A helical minibinder against an SH3 domain-containing protein

The target is an SH3 domain-containing protein from an unclassified member of the Leptolyngbyaceae, possibly a single domain of it. The starting design is a 72-residue binder that lies against it as two helices joined by a loop. Every structure and binding outcome described here is a computational prediction rather than a measurement.

Target sequence: MKIFQSAAPIAGLWGLFLLLNNSFSTGEKAIAAAPVRQQCQLVEQSASISRSQLSRLYHIAPGNSTSAMRSLLGLPYCFVGSVEYFPANFDDSGTWIAVRYNRRGRYVGYDFSFNN

Starting design: SEEELEALIEAVKAIIERLADDLEFMKDFYALMERKPGGTSEKSRRDFKEQVPKQARRLEEVKAALAALEAQ

This is the structural model for those sequences.
Amino acid sequence: MKIFQSAAPIAGLWGLFLLLNNSFSTGEKAIAAAPVRQQCQLVEQSASISRSQLSRLYHIAPGNSTSAMRSLLGLPYCFVGSVEYFPANFDDSGTWIAVRYNRRGRYVGYDFSFNN
Amino acid sequence: SEEELEALIEAVKAIIERLADDLEFMKDFYALMERKPGGTSEKSRRDFKEQVPKQARRLEEVKAALAALEAQ
């Protein structure tokens, strides 16, 4: 027995289905949000940054090695040049975190990247 | 069925709890960046700030959906 069939209040159920579809947004829904999706080289489809990882990233000083950043964040979802992209798993509107490195492979900072 | 409706309601309540936790984290994280920007740019911080009300609006939409389900 489908609940939707027996209790079809229009706006509530429709809104719920839209929001439920958004609630499994860890990476897949962010596909359209990635600012350079066509040119971003895919590495790890299950990559994400959690709330705790972002809090720790905030405290990381520039100059840390790629291996240090990898141990904190894991593999990126994709990269473009020296910028690695990770979808946030705490924002259903498709926030990405762009982790930037210089030419020597040293962390220089991060930015948020969105659909705009 | 009534069992399926109750299961859906419980699932929606869990989603509301998660969205509320995420929203509170985003507010706290923005406040942190405003005091000390860290390694992120001013534009990036401004863009993050704009996501907070979007997450809040999504939470309110799910709460409204729950209210509609409970009115069954």
């Amino acid at each position: 027995m489908k609940i939707f069939q027996s209790a079809a209040p229009i706006a509530g159920l429709w809104g719920l289905f839209l929001l439920l579809n958004n609630s499994f947004s860890t990476g897949e829904k962010a596909i359209a949000a990635a600012p350079v999706r066509q040119q971003c080289q895919l590495v790890e489809q299950s990559a994400s940054i959690s709330r705790s990882q972002l809090s720790r990233l905030y405290h990381i000083a520039p100059g840390n090695s790629t291996s240090a950043m990898r141990s904190l964040l894991g593999l990126p979802y994709c990269f473009v040049g020296s910028v690695e992209y990770f979808p946030a798993n705490f924002d259903d509107s498709g926030t990405w975190i762009a982790v930037r490195y210089n030419r020597r492979g040293r962390y220089v900072g991060y930015d948020f990247s969105f659909n705009n | 069925s009534e069992e399926e409706l109750e299961a859906l309601i419980e699932a929606v309540k869990a989603i509301i709890e998660r969205l509320a936790d995420d929203l509170e984290f985003m507010k706290d994280f923005y406040a942190l960046m405003e005091r000390k920007p860290g390694g992120t740019s001013e534009k990036s911080r401004r863009d993050f700030k704009e996501q907070v009300p979007k997450q809040a609006r999504r939470l309110e939409e799910v709460k409204a959906a729950l209210a509609a389900l409970e009115a069954q």

The binder's first helix lays Phe25, Met26, Phe29, Leu32 and Met33 on a patch formed by target Leu54, Tyr58, Phe90 and Phe112, while its Asp22 forms a salt bridge with target Arg51. The binder's loop follows a target strand, with Gly39 bonded backbone to backbone with Tyr110 and Ser41 hydrogen-bonded to Asp111. The second helix covers target Phe112 and Phe114. This design is the first baseline, and each new design is built on the best so far.

F29H+S41T is evaluated for its effect on binding, and the prediction is neutral. Binder His29 still rests on target Leu54 and Tyr58, trading contact with Phe112 for a hydrogen bond to Tyr110. Binder Thr41 holds target Asp111 through the backbone but loses serine's side-chain bond. Gains and losses may cancel, and the baseline stays.

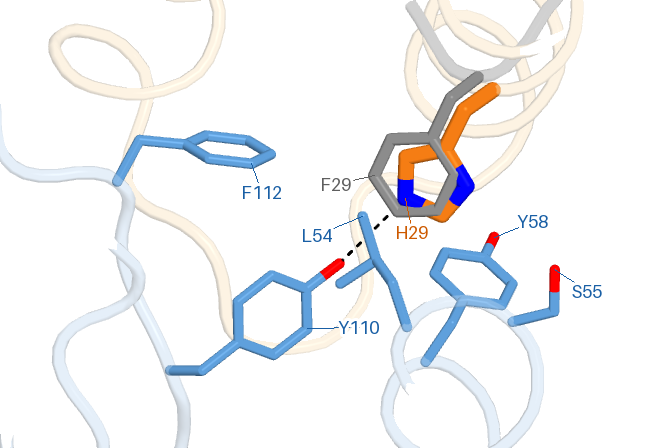
F29H near target Leu54, Tyr58, Tyr110 and Phe112, with the old side chain gray, the new one orange and target residues blue. Throughout, dashed lines are the polar contacts of just the one model drawn; only those that persist from model to model count as bonds in the text.

The binder bearing G38R+Q51H is predicted to outperform the baseline by far. Binder Gly38 only grazed target Tyr58, whereas arginine lies against it and bonds to the backbone of Tyr58 and His59. Binder His51 retains glutamine's contact with target Phe114 and adds hydrogen bonds to Asp91 and Ser93. A polar ring plausibly suits this border between aromatic and polar surface, though either replacement could be responsible. Both are carried forward as the new baseline.

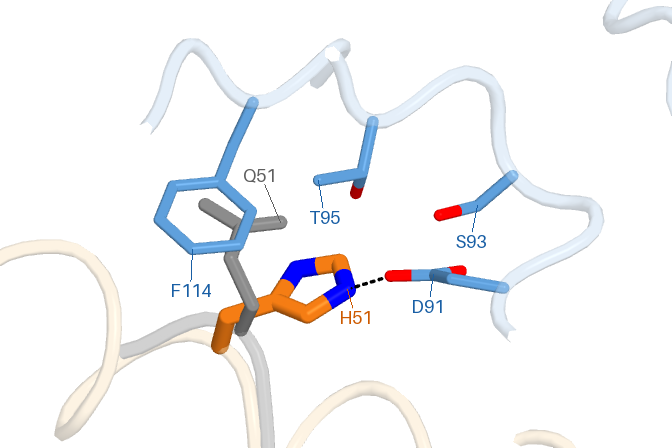
Q51H beside target Asp91, Ser93, Thr95 and Phe114.

The binder is altered by F25W+H51V+L69A, and its modelled grip loosens. Binder Trp25 touches the same target residues as phenylalanine, and Ala69 picks up contacts with target Gly12 and Leu16. Binder Val51 still meets target Phe114 but cannot hydrogen-bond to Asp91 or Ser93, a likely cost.

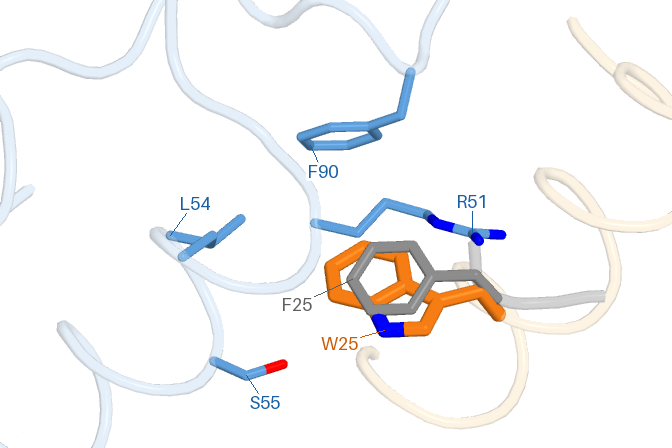
F25W among target Arg51, Leu54, Ser55 and Phe90.

If S41T+Q55E is tested, it is expected to come out behind the baseline. Binder Thr41 preserves serine's bonds this time. Binder Gln55 had bonded to target Asp91, while glutamate bonds to Ser93 and brings a negative charge close to that aspartate. Repulsion is the likelier explanation.

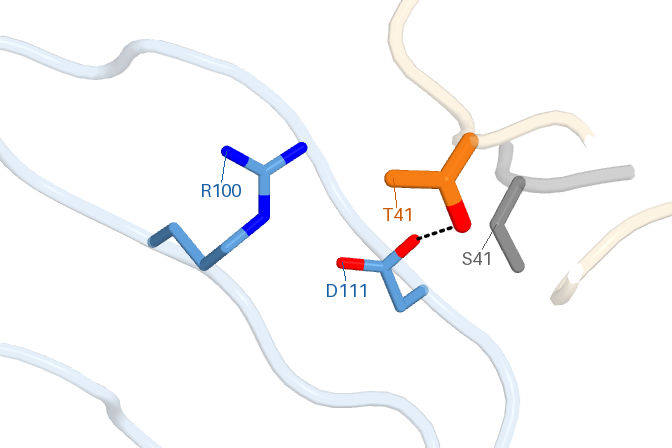
S41T beside target Arg100 and Asp111.

For F29V+T40D, predicted binding is sharply down. Binder Val29 is too short to keep phenylalanine's contact with target Tyr58, and Asp40 scarcely reaches target Tyr110, on which threonine rested. The binder shifts position, perhaps because it loses support at both tyrosines.

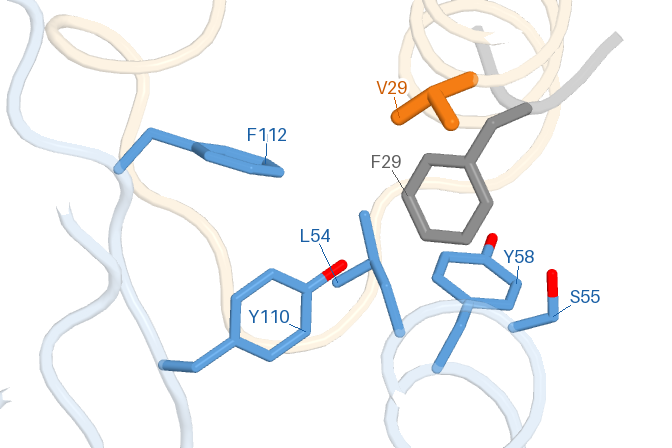
F29V near target Leu54, Tyr58, Tyr110 and Phe112.

The affinity forecast for L32Y+K54T is a steep decline from the baseline. Binder Tyr32 makes a backbone hydrogen bond to target Tyr58 but no longer nestles against it as leucine did. Binder Thr54 loses lysine's bond to target Asn116. Either loss could matter.

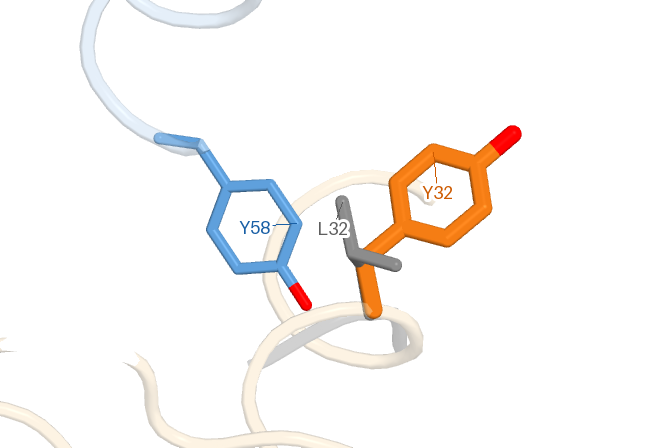
L32Y beside target Tyr58.

Evaluation of F29H+V52I gives a neutral prediction. Binder His29 again exchanges contact with target Phe112 for a bond to Tyr110, and neither valine nor isoleucine at binder position 52 steadily touches the target. Histidine appears to be a fair substitute for phenylalanine here, but the baseline is unchanged.

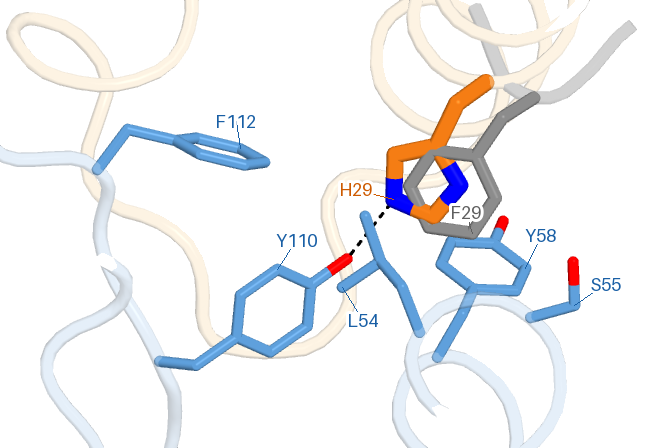
F29H with target Leu54, Tyr58, Tyr110 and Phe112.

The design carrying R18Q+D22N+F29H is predicted to perform like the baseline. Binder Gln18 drops arginine's bond to the backbone of target Asn89, which therefore seems dispensable. Binder Asn22 replaces the salt bridge to target Arg51 with hydrogen bonds to Arg51 and the Phe90 backbone. Binder His29 keeps all of phenylalanine's partners and also bonds to target Tyr110.

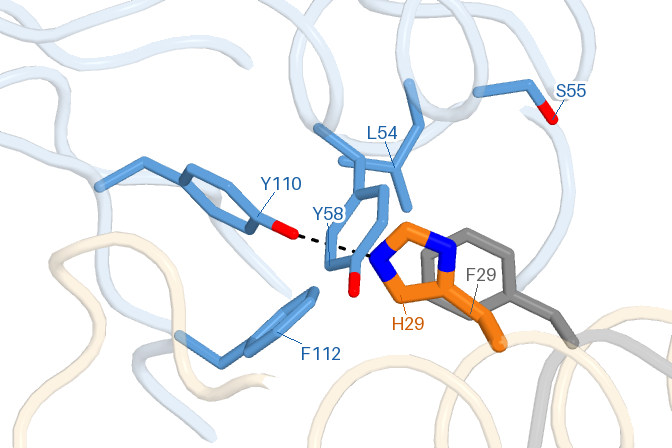
F29H amid target Leu54, Ser55, Tyr58, Tyr110 and Phe112.

With F29M+S41Y, the binder's computed grip loosens greatly. No reliable placement emerges, so the new contacts are unknown. The design removes a ring from the hydrophobic patch and puts a bulky one where serine bonded to target Asp111, and either might unsettle the fit.

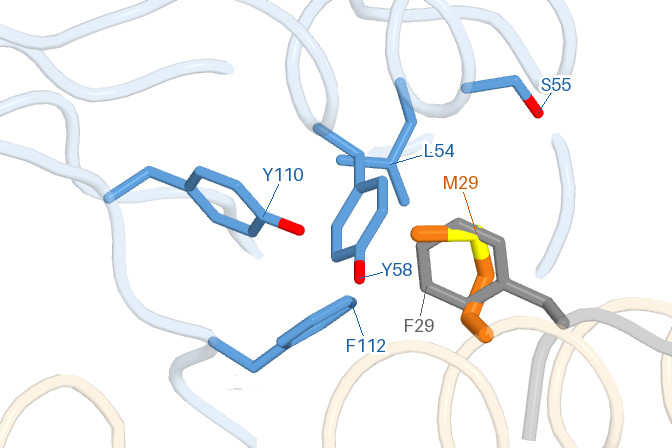
F29M with target Leu54, Tyr58, Tyr110 and Phe112.

R18S+G39I+Q72F is expected to finish far behind the baseline. Binder Ser18 lets go of target Asn89, and Phe72 finds target Pro9. Binder Ile39 touches target Pro62, Tyr107 and Gly109, but glycine's backbone bonds to Arg100 and Tyr110 disappear. A branched side chain may keep the loop from lying close along the strand.

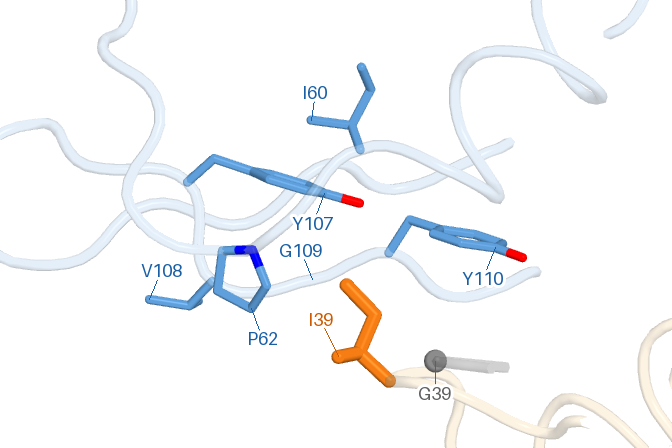
G39I near target Pro62, Tyr107, Gly109 and Tyr110.

The prediction for F29M+R38Y+Q72F is that binding goes down. Binder Met29 reaches target Leu54 and Tyr58 but misses Phe112, and binder Tyr38 lacks arginine's bonds to the target backbone. New contacts from binder Phe72 to target Phe4 and Pro9 apparently do not compensate.

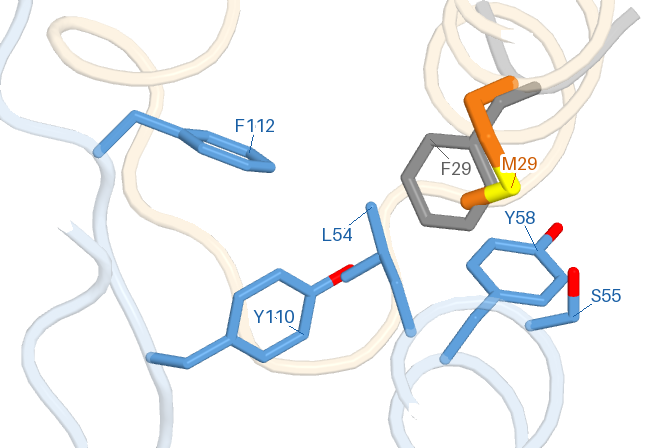
F29M among target Leu54, Ser55, Tyr58 and Phe112.

For I15M+F48N, computed affinity declines from the baseline. Binder Met15 gains a contact with target Leu20. Binder Phe48 had spanned target Phe112 and Phe114, whereas asparagine touches only Phe114. A small polar group is probably a poor cover for this aromatic surface.

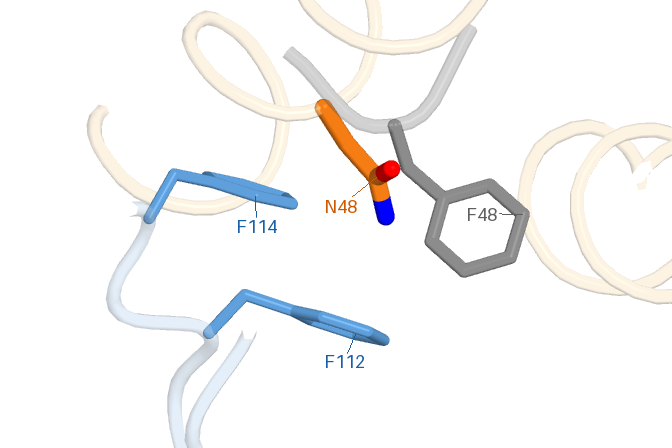
F48N beside target Phe112 and Phe114.

F29Y+L32W+E61R is assessed, and the prediction is unfavorable. Binder Tyr29 keeps phenylalanine's contacts and adds bonds to target Tyr110 and the Leu54 backbone. Binder Trp32 extends from target Tyr58 to Ser55, while Arg61 stays clear. Despite these gains, the backbone bond from binder Gly39 to target Tyr110 is lost, but the neutral R18Q+D22N+F29H design loses it too. The contacts do not readily explain the decline.

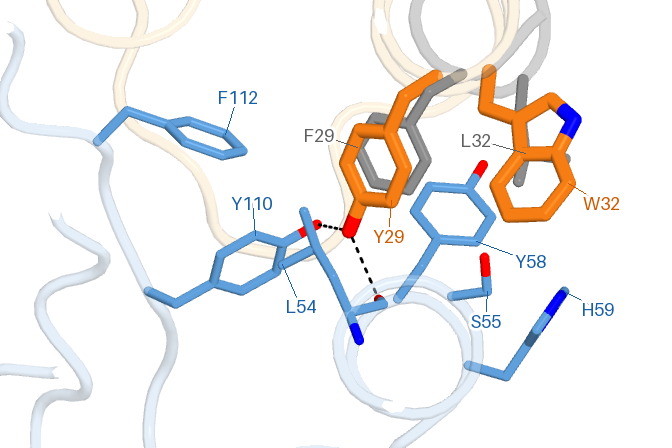
F29Y and L32W near target Leu54, Ser55, Tyr58 and Tyr110.

The binder bearing R18F+S41D+R58K is predicted to underperform the baseline by a wide margin. Binder Phe18 finds no lasting partner. Binder Asp41 replaces serine's bonds to target Asp111 with a nearby like charge, and binder Lys58 fails to keep arginine's salt bridge with target Asp92. Both changes plausibly fit this acidic surface less well.

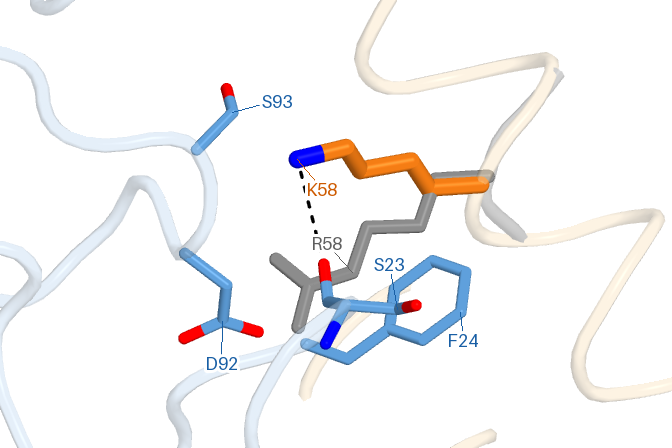
R58K near target Ser23, Asp92 and Ser93, with the old binder laid onto the new pose.

Introducing F25R+D47Y greatly loosens the modelled grip. The binder has no dependable pose, so any explanation is tentative. Binder Phe25 had rested on target Arg51, Leu54 and Phe90, where arginine would put a positive charge beside another on a largely nonpolar patch. The effect of replacing binder Asp47, beside target Phe114, cannot be separated from this.

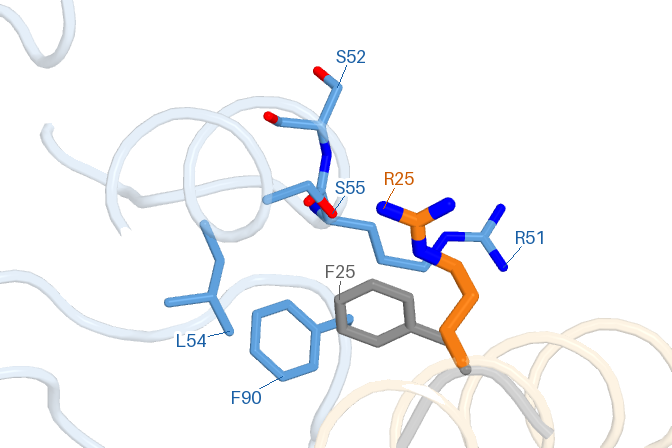
F25R laid onto the earlier design's pose, near target Arg51, Leu54 and Phe90.

If L32K+S44G+F48L is tested, the prediction places it behind the baseline. Binder Lys32 still lies on target Tyr58. However, binder Gly44 gives up serine's contact with target Asp111 and its bond to the Phe112 backbone, and binder Leu48 covers target Phe112 without reaching Phe114. The smaller side chains probably leave this surface underfilled.

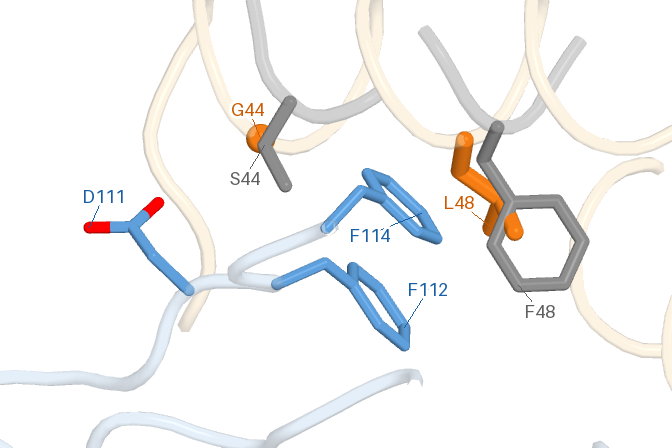
F48L and S44G beside target Asp111, Phe112 and Phe114.

For I15K+D21S+R38G, predicted binding is up. Binder Ile15 had no lasting contact in the baseline, but lysine forms a salt bridge with target Asp92. Binder Ser21 bonds to target Arg51 through its side chain, where aspartate used its backbone. Restoring binder Gly38 surrenders arginine's bonds, and the pose shifts. The new charge pair may contribute, though no design isolates it, and Arg38 appears unnecessary in this setting. All three replacements enter the baseline.

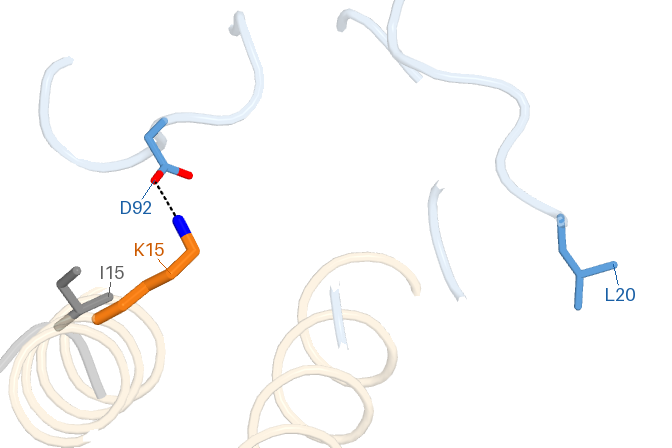
I15K near target Leu20 and Asp92.

The affinity forecast for L32Y+T40R+S44M is a large decline from the baseline. The model cannot place this binder with confidence. Binder Leu32, Thr40 and Ser44 had fitted against target Tyr58, Tyr110 and Asp111, respectively, and larger side chains may crowd these sites.

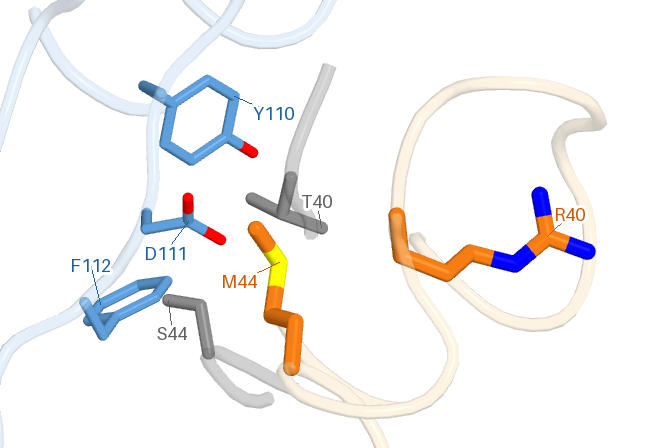
S44M and T40R with target Tyr110, Asp111 and Phe112.

The best design overall differs from the start by I15K+D21S+Q51H. It is predicted to bind far better than the starting design, and its interface is modelled with confidence.

Final design: SEEELEALIEAVKAKIERLASDLEFMKDFYALMERKPGGTSEKSRRDFKEHVPKQARRLEEVKAALAALEAQ

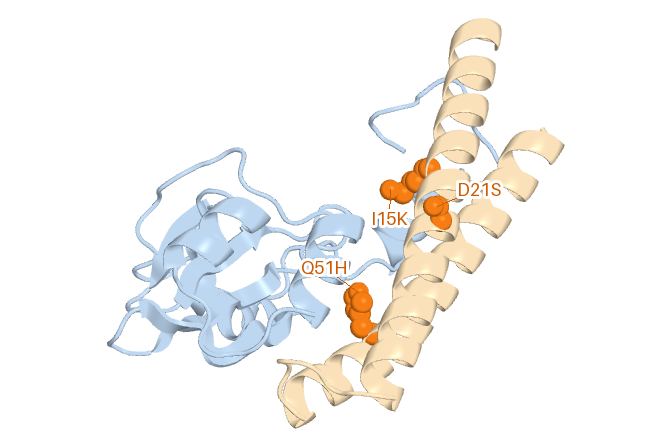
The whole final complex, with the target pale blue, the binder pale orange and side chains that differ from the start as orange spheres.

The predictions favor a binder that covers the target's hydrophobic patch with phenylalanines at positions 25, 29 and 48, supported by Leu32. Histidine is tolerated at 29. Along the target strand, they favor a compact binder loop and helix entrance, with Gly39, Thr40, Ser41 and Ser44 meeting target Tyr110, Asp111 and Phe112. At the polar rim, they favor binder His51 beside target Asp91 and Phe114, binder Lys15 and Arg58 facing target Asp92, and hydrogen-bonding side chains at binder positions 21 and 22 for target Arg51.

The predictions disfavor acidic side chains near target Asp91 and Asp111, a positive charge at binder position 25, bulk at positions 32, 39, 40, 41 and 44, and loss of the ring at 29 or 48. Because every design combines replacements, these preferences remain inferences about the individual positions.